The target is the sulfurtransferase complex subunit TusB from an unclassified Oleiphilus: MSTLHSINLPPSSKSDWETLINGLNDTDDVILIEDACYATTDLSLVNRILERIPHIYTLESDTLSRGLEPPLNKQVILCNYEMFVQLSCEHTKVISWTR

The starting antibody Fv, numbered sequentially along each chain, is: VH: QVQLQESGPGLVKPSETLSVTCTVSGGSISDAYDQWGWIRQPPGKGLEWIGSILGGKKKYYNPSLKSRVTISVDTSKNQFSLKLSSVTAADTAVYYCARARLLISTGGSNSLQFPFDHWGQGTLVTVSS VL: DIQMTQSPSTLSASVGDSVTITCRASQSISTNLAWYQQKPGKAPKLLIYKASSLQSGVPSRFSGSGSGTEFTLTISSLQPDDFATYYCQQASPFLQTFGQGTKLEIK

Predicted structure:
Amino acid sequence: MSTLHSINLPPSSKSDWETLINGLNDTDDVILIEDACYATTDLSLVNRILERIPHIYTLESDTLSRGLEPPLNKQVILCNYEMFVQLSCEHTKVISWTR
Amino acid sequence: QVQLQESGPGLVKPSETLSVTCTVSGGSISDAYDQWGWIRQPPGKGLEWIGSILGGKKKYYNPSLKSRVTISVDTSKNQFSLKLSSVTAADTAVYYCARARLLISTGGSNSLQFPFDHWGQGTLVTVSS
Amino acid sequence: DIQMTQSPSTLSASVGDSVTITCRASQSISTNLAWYQQKPGKAPKLLIYKASSLQSGVPSRFSGSGSGTEFTLTISSLQPDDFATYYCQQASPFLQTFGQGTKLEIK
Repeated sequence: MSTLHSINLPPSSKSDWETLINGLNDTDDVILIEDACYATTDLSLVNRILERIPHIYTLESDTLSRGLEPPLNKQVILCNYEMFVQLSCEHTKVISWTR
Repeated sequence: QVQLQESGPGLVKPSETLSVTCTVSGGSISDAYDQWGWIRQPPGKGLEWIGSILGGKKKYYNPSLKSRVTISVDTSKNQFSLKLSSVTAADTAVYYCARARLLISTGGSNSLQFPFDHWGQGTLVTVSS
Repeated sequence: DIQMTQSPSTLSASVGDSVTITCRASQSISTNLAWYQQKPGKAPKLLIYKASSLQSGVPSRFSGSGSGTEFTLTISSLQPDDFATYYCQQASPFLQTFGQGTKLEIK
């Protein structure tokens, strides 16, 4: 059983982020969409996720439209819609973290 | 150069657990870009992917085998292992370990690919009474 | 589940011939396709990745093409060393599926 965690909440939604991180399994992936893409600039938050899984995906269109530069950390992968579809289809389920 | 070597008992009784270990040299099983996979081939038949582990952390399983498969890592020995429970004669095969390095398409736009570019020599495991 | 179907299952050819092996995916896999060569008693060897990219050390007489659901491996000017079994593979990290194989035999 594997889960793609899709989150659109900004890093300021601390309890949701904490719940997501604590619930990660070693079969899971995380994709950042919309305001969650701001998490790519939060080194502490990025590192906490990367202690659990080897990569974090950030949606390219949402990242660039917010004026964020491509991530310097190579474990944070800029992801287009085709790759987002690939991730969604290849996981057993998708959990959306939204408010 | 990455090198892989399979080891384990060549004979397993039905209903027991098959166990194979892959020893890796020339690379780290913890590298975030390396996926370490198990592939089997029954005699005279094709290749079947069993499962993989990415960066020593993230696990992938063939859905048809998932309920019986455990993949584990020993980072201090740079080894990863396969356990396949409740075996039958259908599980008789050559078991390969292999490395696949993450490929992301050019131009910053990407699809995730893990072609297996380094393989062990394989070890035959026979399931027999 | 994505199925990978190769054709033909067996192909006979002579040294110097050019041959084409086809791989079909049951759903689009973009360019997530690899080709392998396997000789009896040996492990598979990666030939082509990303549908058309030649792996280092593989002779240029091997070439791959295709995207989506239809892929080909072409071997031009066959050498004696090329008589082997060939496998295509969906190289996605989440579900890696091999074709059933194509045995290339000497005529």

Every structure and every effect on binding here comes from computation, not experiment.

Swapped into the starting design, VH Leu112→Tyr and VL Ser92→Tyr are predicted to impair binding severely. Leu112, in CDR-H3, nestles against the target's Tyr57 and Met83, and its backbone hydrogen-bonds to Gln86. Ser92, in CDR-L3, hydrogen-bonds to the target's Glu90. Two large rings may crowd this area, but the mutant has no reliable pose to check that against. The starting design remains the current lead.

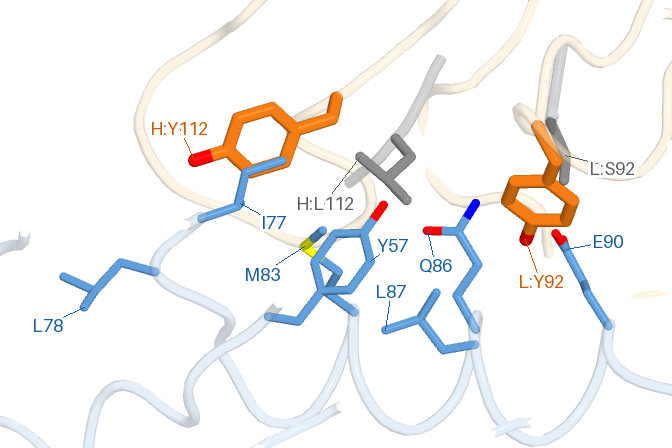
VH Leu112→Tyr and VL Ser92→Tyr are overlaid on the earlier pose near Tyr57, Met83, Gln86 and Glu90, with old side chains gray, new ones orange and target residues blue. The close-ups each come from a single predicted structure, whose polar contacts are dashed; only those that persist from model to model count as bonds in the text.

Note that VH Ala32→Gly with VL Ser30→Phe is expected to weaken the complex greatly. Ala32, in CDR-H1, rests against the target's Gln75 and makes a backbone hydrogen bond to His55, while Ser30, in CDR-L1, has no lasting contact. Glycine removes a methyl group and may loosen the loop. However, the mutant cannot be placed with confidence, and either swap could be responsible.

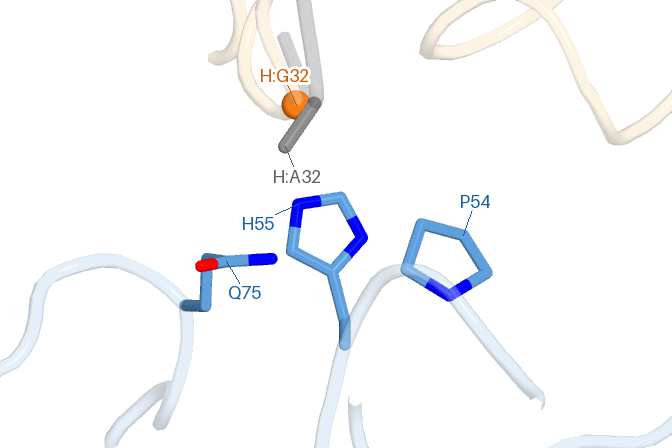
VH Ala32→Gly is shown with the target's Pro54, His55 and Gln75.

Here's the takeaway for VH Tyr61→Thr with VH Ser111→Asp: predicted binding deteriorates sharply. Tyr61, in CDR-H2, holds no steady contact, and Ser111, in CDR-H3, only grazes the target's Gln86. Those contacts don't explain such a loss, and the new pose is uncertain. One possibility is that aspartate is unwelcome beside a target helix that already carries the negative charges of Glu82 and Glu90.

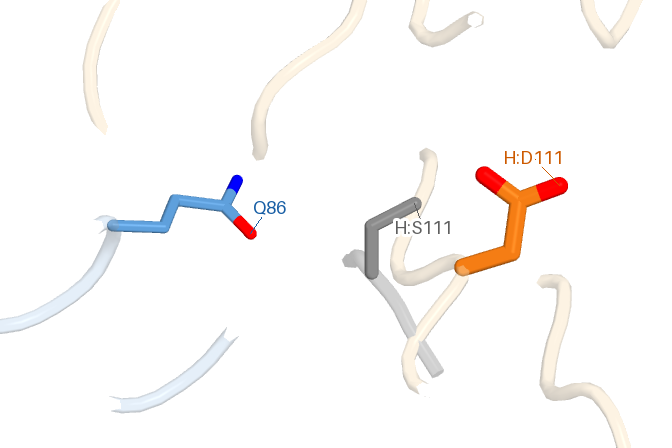
VH Ser111→Asp is overlaid on the earlier pose beside the target's Gln86.

If VH Leu112→Tyr and VL Ser30→Tyr are introduced, the computed verdict for binding is impairment. Again we replace the leucine that lies against the target's Tyr57 and Met83, and again no dependable pose emerges. Tyrosine at VH 112 has now appeared in two weaker mutants, which casts suspicion on it, although each carries another swap too.

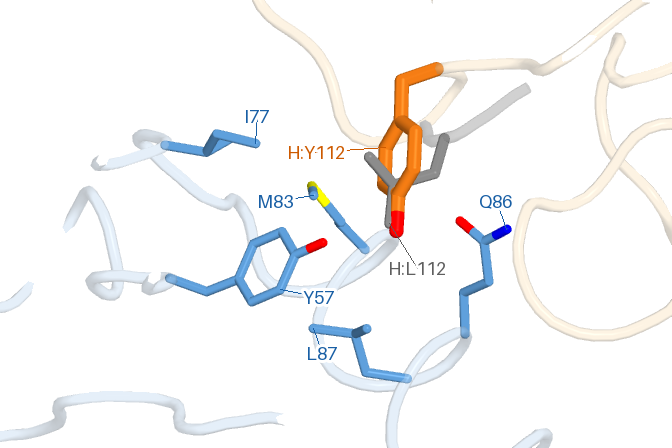
VH Leu112→Tyr is overlaid on the earlier pose among the target's Tyr57, Met83, Gln86 and Leu87.

The mutant with VH Leu112→Thr and VL Phe94→Tyr shows greatly reduced binding in the model. Threonine is shorter and more polar than leucine, so it may cover the target's Tyr57 and Met83 poorly. Phe94, in CDR-L3, leans on the target's Leu87, Glu90 and His91, where an added hydroxyl would need room and a partner. With the pose unresolved, both explanations are guesses.

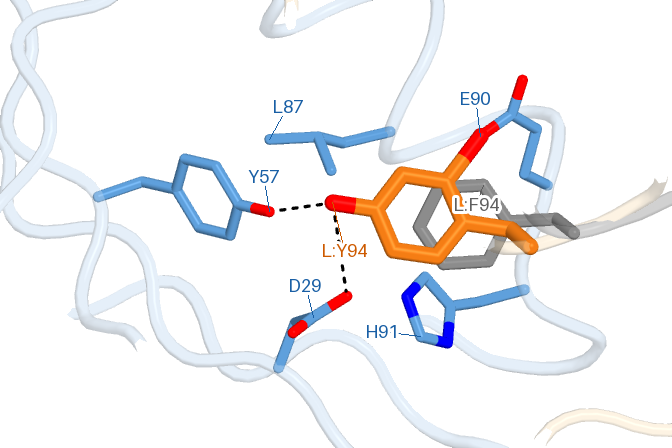
VL Phe94→Tyr is shown with the target's Leu87, Glu90 and His91.

On its own, VH Tyr33→Phe is predicted to boost binding. The CDR-H1 tyrosine touches the target's Lys74 and hydrogen-bonds to its backbone. Phenylalanine gives up that bond, but its ring now lies against His55 and Gln75 as well as Lys74. It seems that broader packing on these target loops is worth more than the hydroxyl. This mutant becomes the current lead.

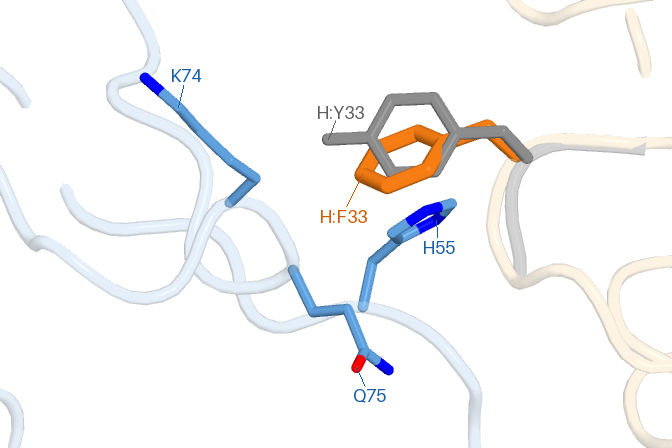
VH Tyr33→Phe is shown with the target's His55, Lys74 and Gln75.

Next, VH Ser105→Tyr with VH Leu112→Asn is expected to weaken the complex substantially. Ser105, in CDR-H3, has no persistent contact, whereas Leu112 in the current lead touches the target's Tyr57, Met83 and Leu87. A short, polar amide is plausibly a poor match for that greasy patch. We have no trustworthy pose, though, and the new tyrosine may contribute.

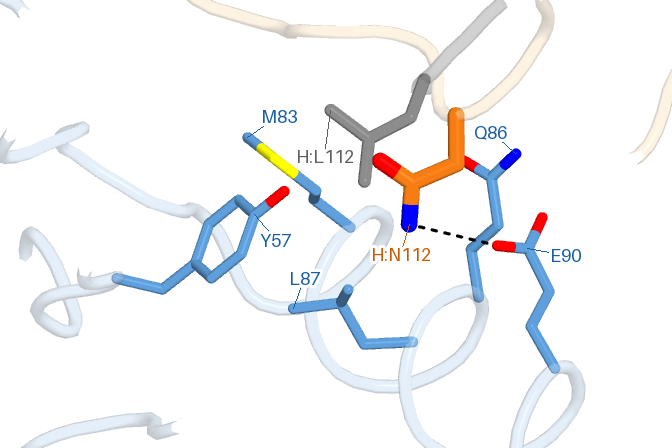
VH Leu112→Asn is shown with the target's Tyr57, Met83, Gln86 and Leu87.

The takeaway for VH Leu102→Pro is that predicted binding falls steeply. This CDR-H3 leucine merely brushes the target's His55 and Ile77, so there is little direct contact to lose, yet the mutant finds no convincing pose. Proline restricts the backbone and removes its amide hydrogen, so the likelier problem is the shape of the loop.

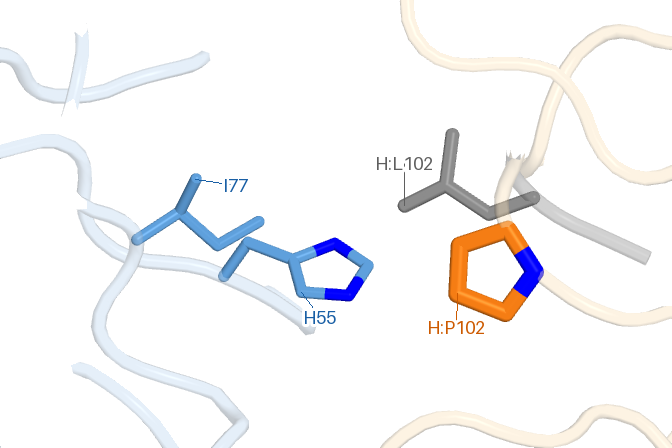
VH Leu102→Pro is shown with the target's His55 and Ile77.

If we introduce VH Ser111→Thr and VL Phe94→Gly, the computed verdict is improvement. Where serine only skims the target's Gln86, threonine, with its extra methyl group, sits against both Glu82 and Gln86. Glycine gives up the phenylalanine's contacts with Glu90 and His91.

Nearby, VL Pro93 settles against the target's Glu90, VL Ser92 loses its hydrogen bond to that residue, and VL Ser30 gains one to Glu82. The binder appears to reseat itself along this helix. We can't divide the credit, and both swaps go into the current lead.

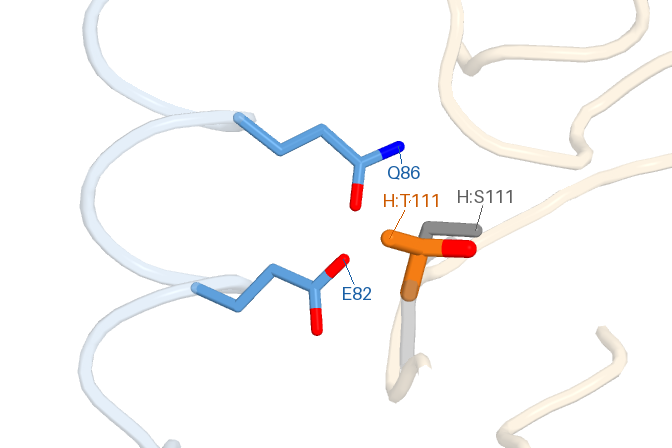
VH Ser111→Thr is shown with the target's Glu82 and Gln86.

Swapped into the current lead, VH Lys58→Arg and VL Pro93→Gly impair predicted binding. Lys58, in CDR-H2, touches the target's Thr27, Asp28 and Pro54 and forms a salt bridge with Asp29. Arginine keeps the bridge and adds hydrogen bonds to the backbone of Asp26 and Asp28. Gly93 trades proline's packing on Glu90 for a backbone hydrogen bond.

The neighbours lose out, however. VH Leu54 leaves the target's His55, and VH Lys57 stops packing on Glu51 and moves its hydrogen bond from the backbone of Leu50 to that of Glu51. Those disturbances may outweigh the new bonds.

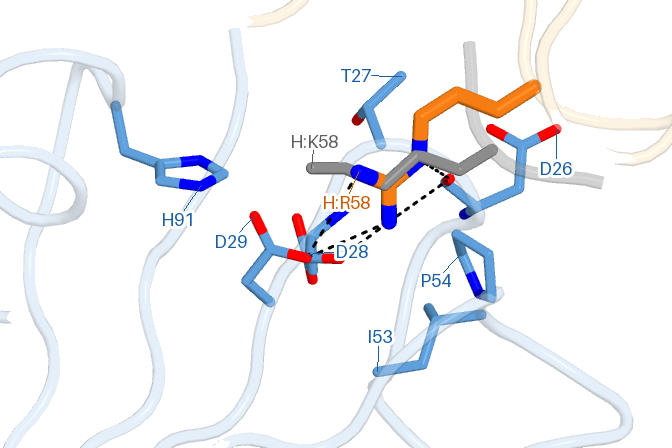
VH Lys58→Arg is shown with the target's Asp26, Thr27, Asp28, Asp29 and Pro54.

Note that VH Lys57→Ser with VL Ser92→Met is expected to leave a much weaker complex. Lys57 reaches from CDR-H2 to a target helix, bonding to the backbone of Leu50 and lying along Glu51. Serine is probably too short to do the same. Methionine adds bulk where Ser92 just skirts the target's Gln86 and Glu90. No firm pose tells us which matters more.

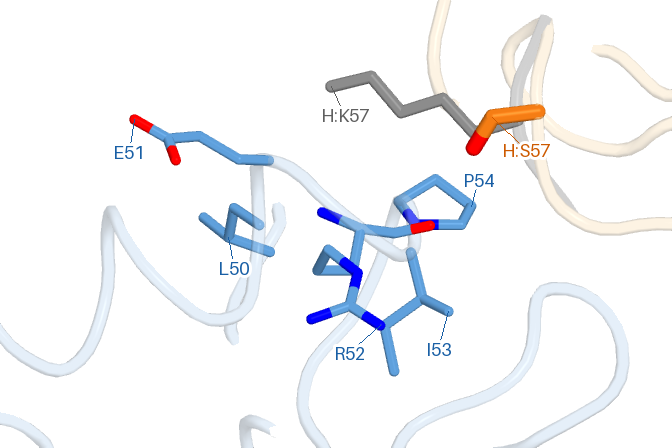
VH Lys57→Ser is overlaid on the earlier pose near the target's Leu50 and Glu51.

Here's the takeaway for VH Lys58→Arg alone: modelled binding deteriorates badly. Arginine again keeps the salt bridge to the target's Asp29 and bonds to the backbone of Asp26 and Asp28. And again VH Leu54 loses His55, while VH Lys57 loses its hold on Leu50 and Glu51. So arginine by itself causes the disturbance, perhaps because its broader tip shifts CDR-H2. The earlier VL Pro93→Gly swap, if anything, softens the loss.

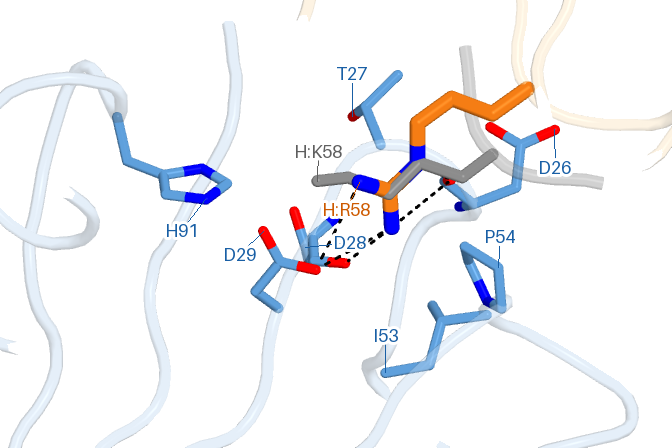
VH Lys58→Arg is shown with the target's Asp26, Asp28, Asp29 and Pro54.

If VH Lys59→Asn and VH Ser109→Asn are introduced, the predicted verdict is severe impairment. Lys59, in CDR-H2, engages the target's Asp26 through packing, a salt bridge and a hydrogen bond between backbones. Ser109, in CDR-H3, hydrogen-bonds to the target's Glu82. Neutral asparagine cannot supply the salt bridge and may fit poorly in serine's place, but the pose is too uncertain to show either effect.

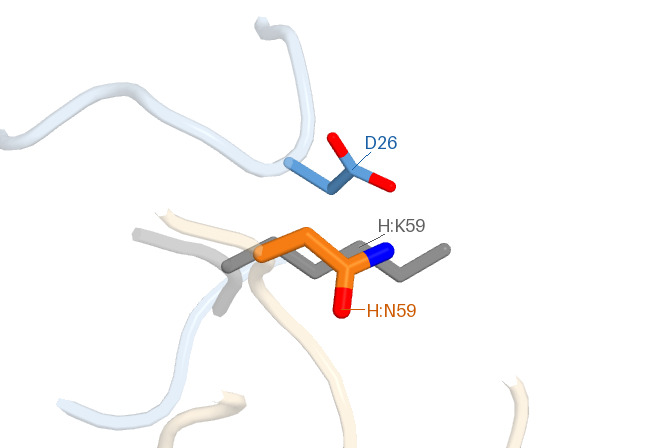
VH Lys59→Asn is overlaid on the earlier pose beside the target's Asp26.

The mutant with VH Leu112→Arg and VL Asn32→Val shows improved binding in the model. Arginine keeps leucine's contacts with the target's Tyr57 and Met83 and the backbone bond to Gln86. It also packs against Gln86 and Leu87, hydrogen-bonds to Tyr57 and forms a salt bridge with Glu90. Its long stem apparently stands in for leucine while its charged tip reaches the acid.

VH Asn110 also gains contact with the target's Asn80, and in CDR-L1, valine loses Asn32's faint touch on Gln86. The contacts point to arginine, though neither swap is tested alone. Both join the current lead.

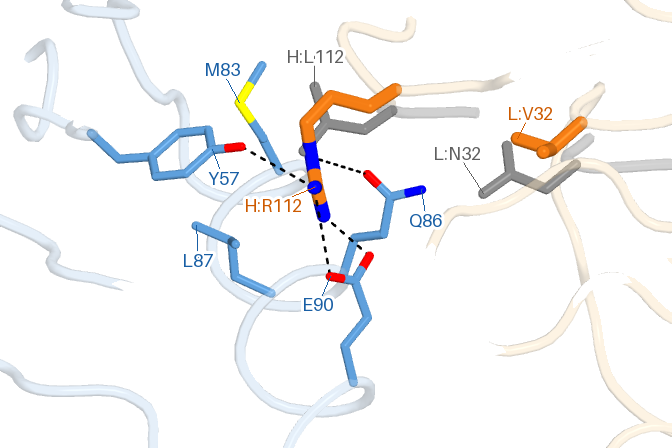
VH Leu112→Arg and VL Asn32→Val are shown with the target's Tyr57, Met83, Gln86, Leu87 and Glu90.

Swapped into that lead, VH Arg112→His is predicted to impair binding heavily. Histidine still hydrogen-bonds to the target's Tyr57, Gln86 and Glu90, and VL Ser92 regains its bond to Glu90. But the shorter, mostly neutral ring loses the salt bridge and the packing on Met83 and Leu87. Hydrogen bonds, it seems, cannot replace reach and charge here, and we keep arginine.

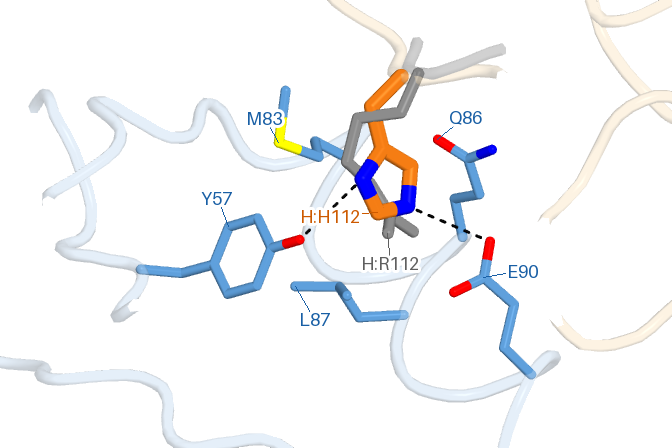
VH Arg112→His is shown with the target's Tyr57, Met83, Gln86, Leu87 and Glu90.

The best design overall carries VH Tyr33→Phe, Ser111→Thr and Leu112→Arg, with VL Asn32→Val and Phe94→Gly. It has a confidently modelled interface and is predicted to bind far better than the starting design.

Its sequence is: VH: QVQLQESGPGLVKPSETLSVTCTVSGGSISDAFDQWGWIRQPPGKGLEWIGSILGGKKKYYNPSLKSRVTISVDTSKNQFSLKLSSVTAADTAVYYCARARLLISTGGSNTRQFPFDHWGQGTLVTVSS VL: DIQMTQSPSTLSASVGDSVTITCRASQSISTVLAWYQQKPGKAPKLLIYKASSLQSGVPSRFSGSGSGTEFTLTISSLQPDDFATYYCQQASPGLQTFGQGTKLEIK

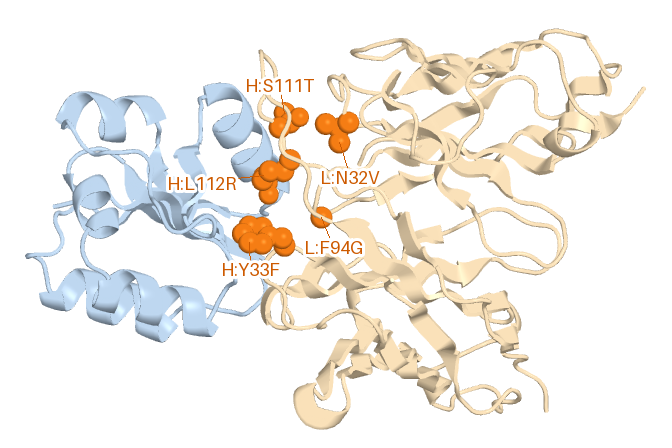
The whole final complex is shown with the target pale blue, the binder pale orange and the changed side chains as orange spheres.

So what does TusB want from a binder? Along the helix from Glu82 to Glu90, the predictions favor a long, positive side chain at VH 112 that covers Tyr57, Met83 and Leu87 and pairs with Glu90. They also favor small hydroxyl-bearing residues at VH 109 and 111, facing Glu82 and Gln86, while the ring at VL 94 appears dispensable.

Against the target's His55, Lys74 and Gln75, they prefer phenylalanine at VH 33, with alanine retained at VH 32. In CDR-H2, they favor keeping the lysines at VH 57, 58 and 59, which meet the target's Leu50 and Glu51, Asp29, and Asp26, respectively.

The clearest things to avoid are arginine at VH 58, proline at VH 102 and histidine at VH 112. Tyrosine or short polar residues at VH 112, aspartate at VH 111 and bulk at VL 30 or 92 also look unfavorable, though only on the evidence of paired swaps. Throughout, the predictions favor close packing and matched charges over extra hydrogen bonds that come at the cost of existing contacts.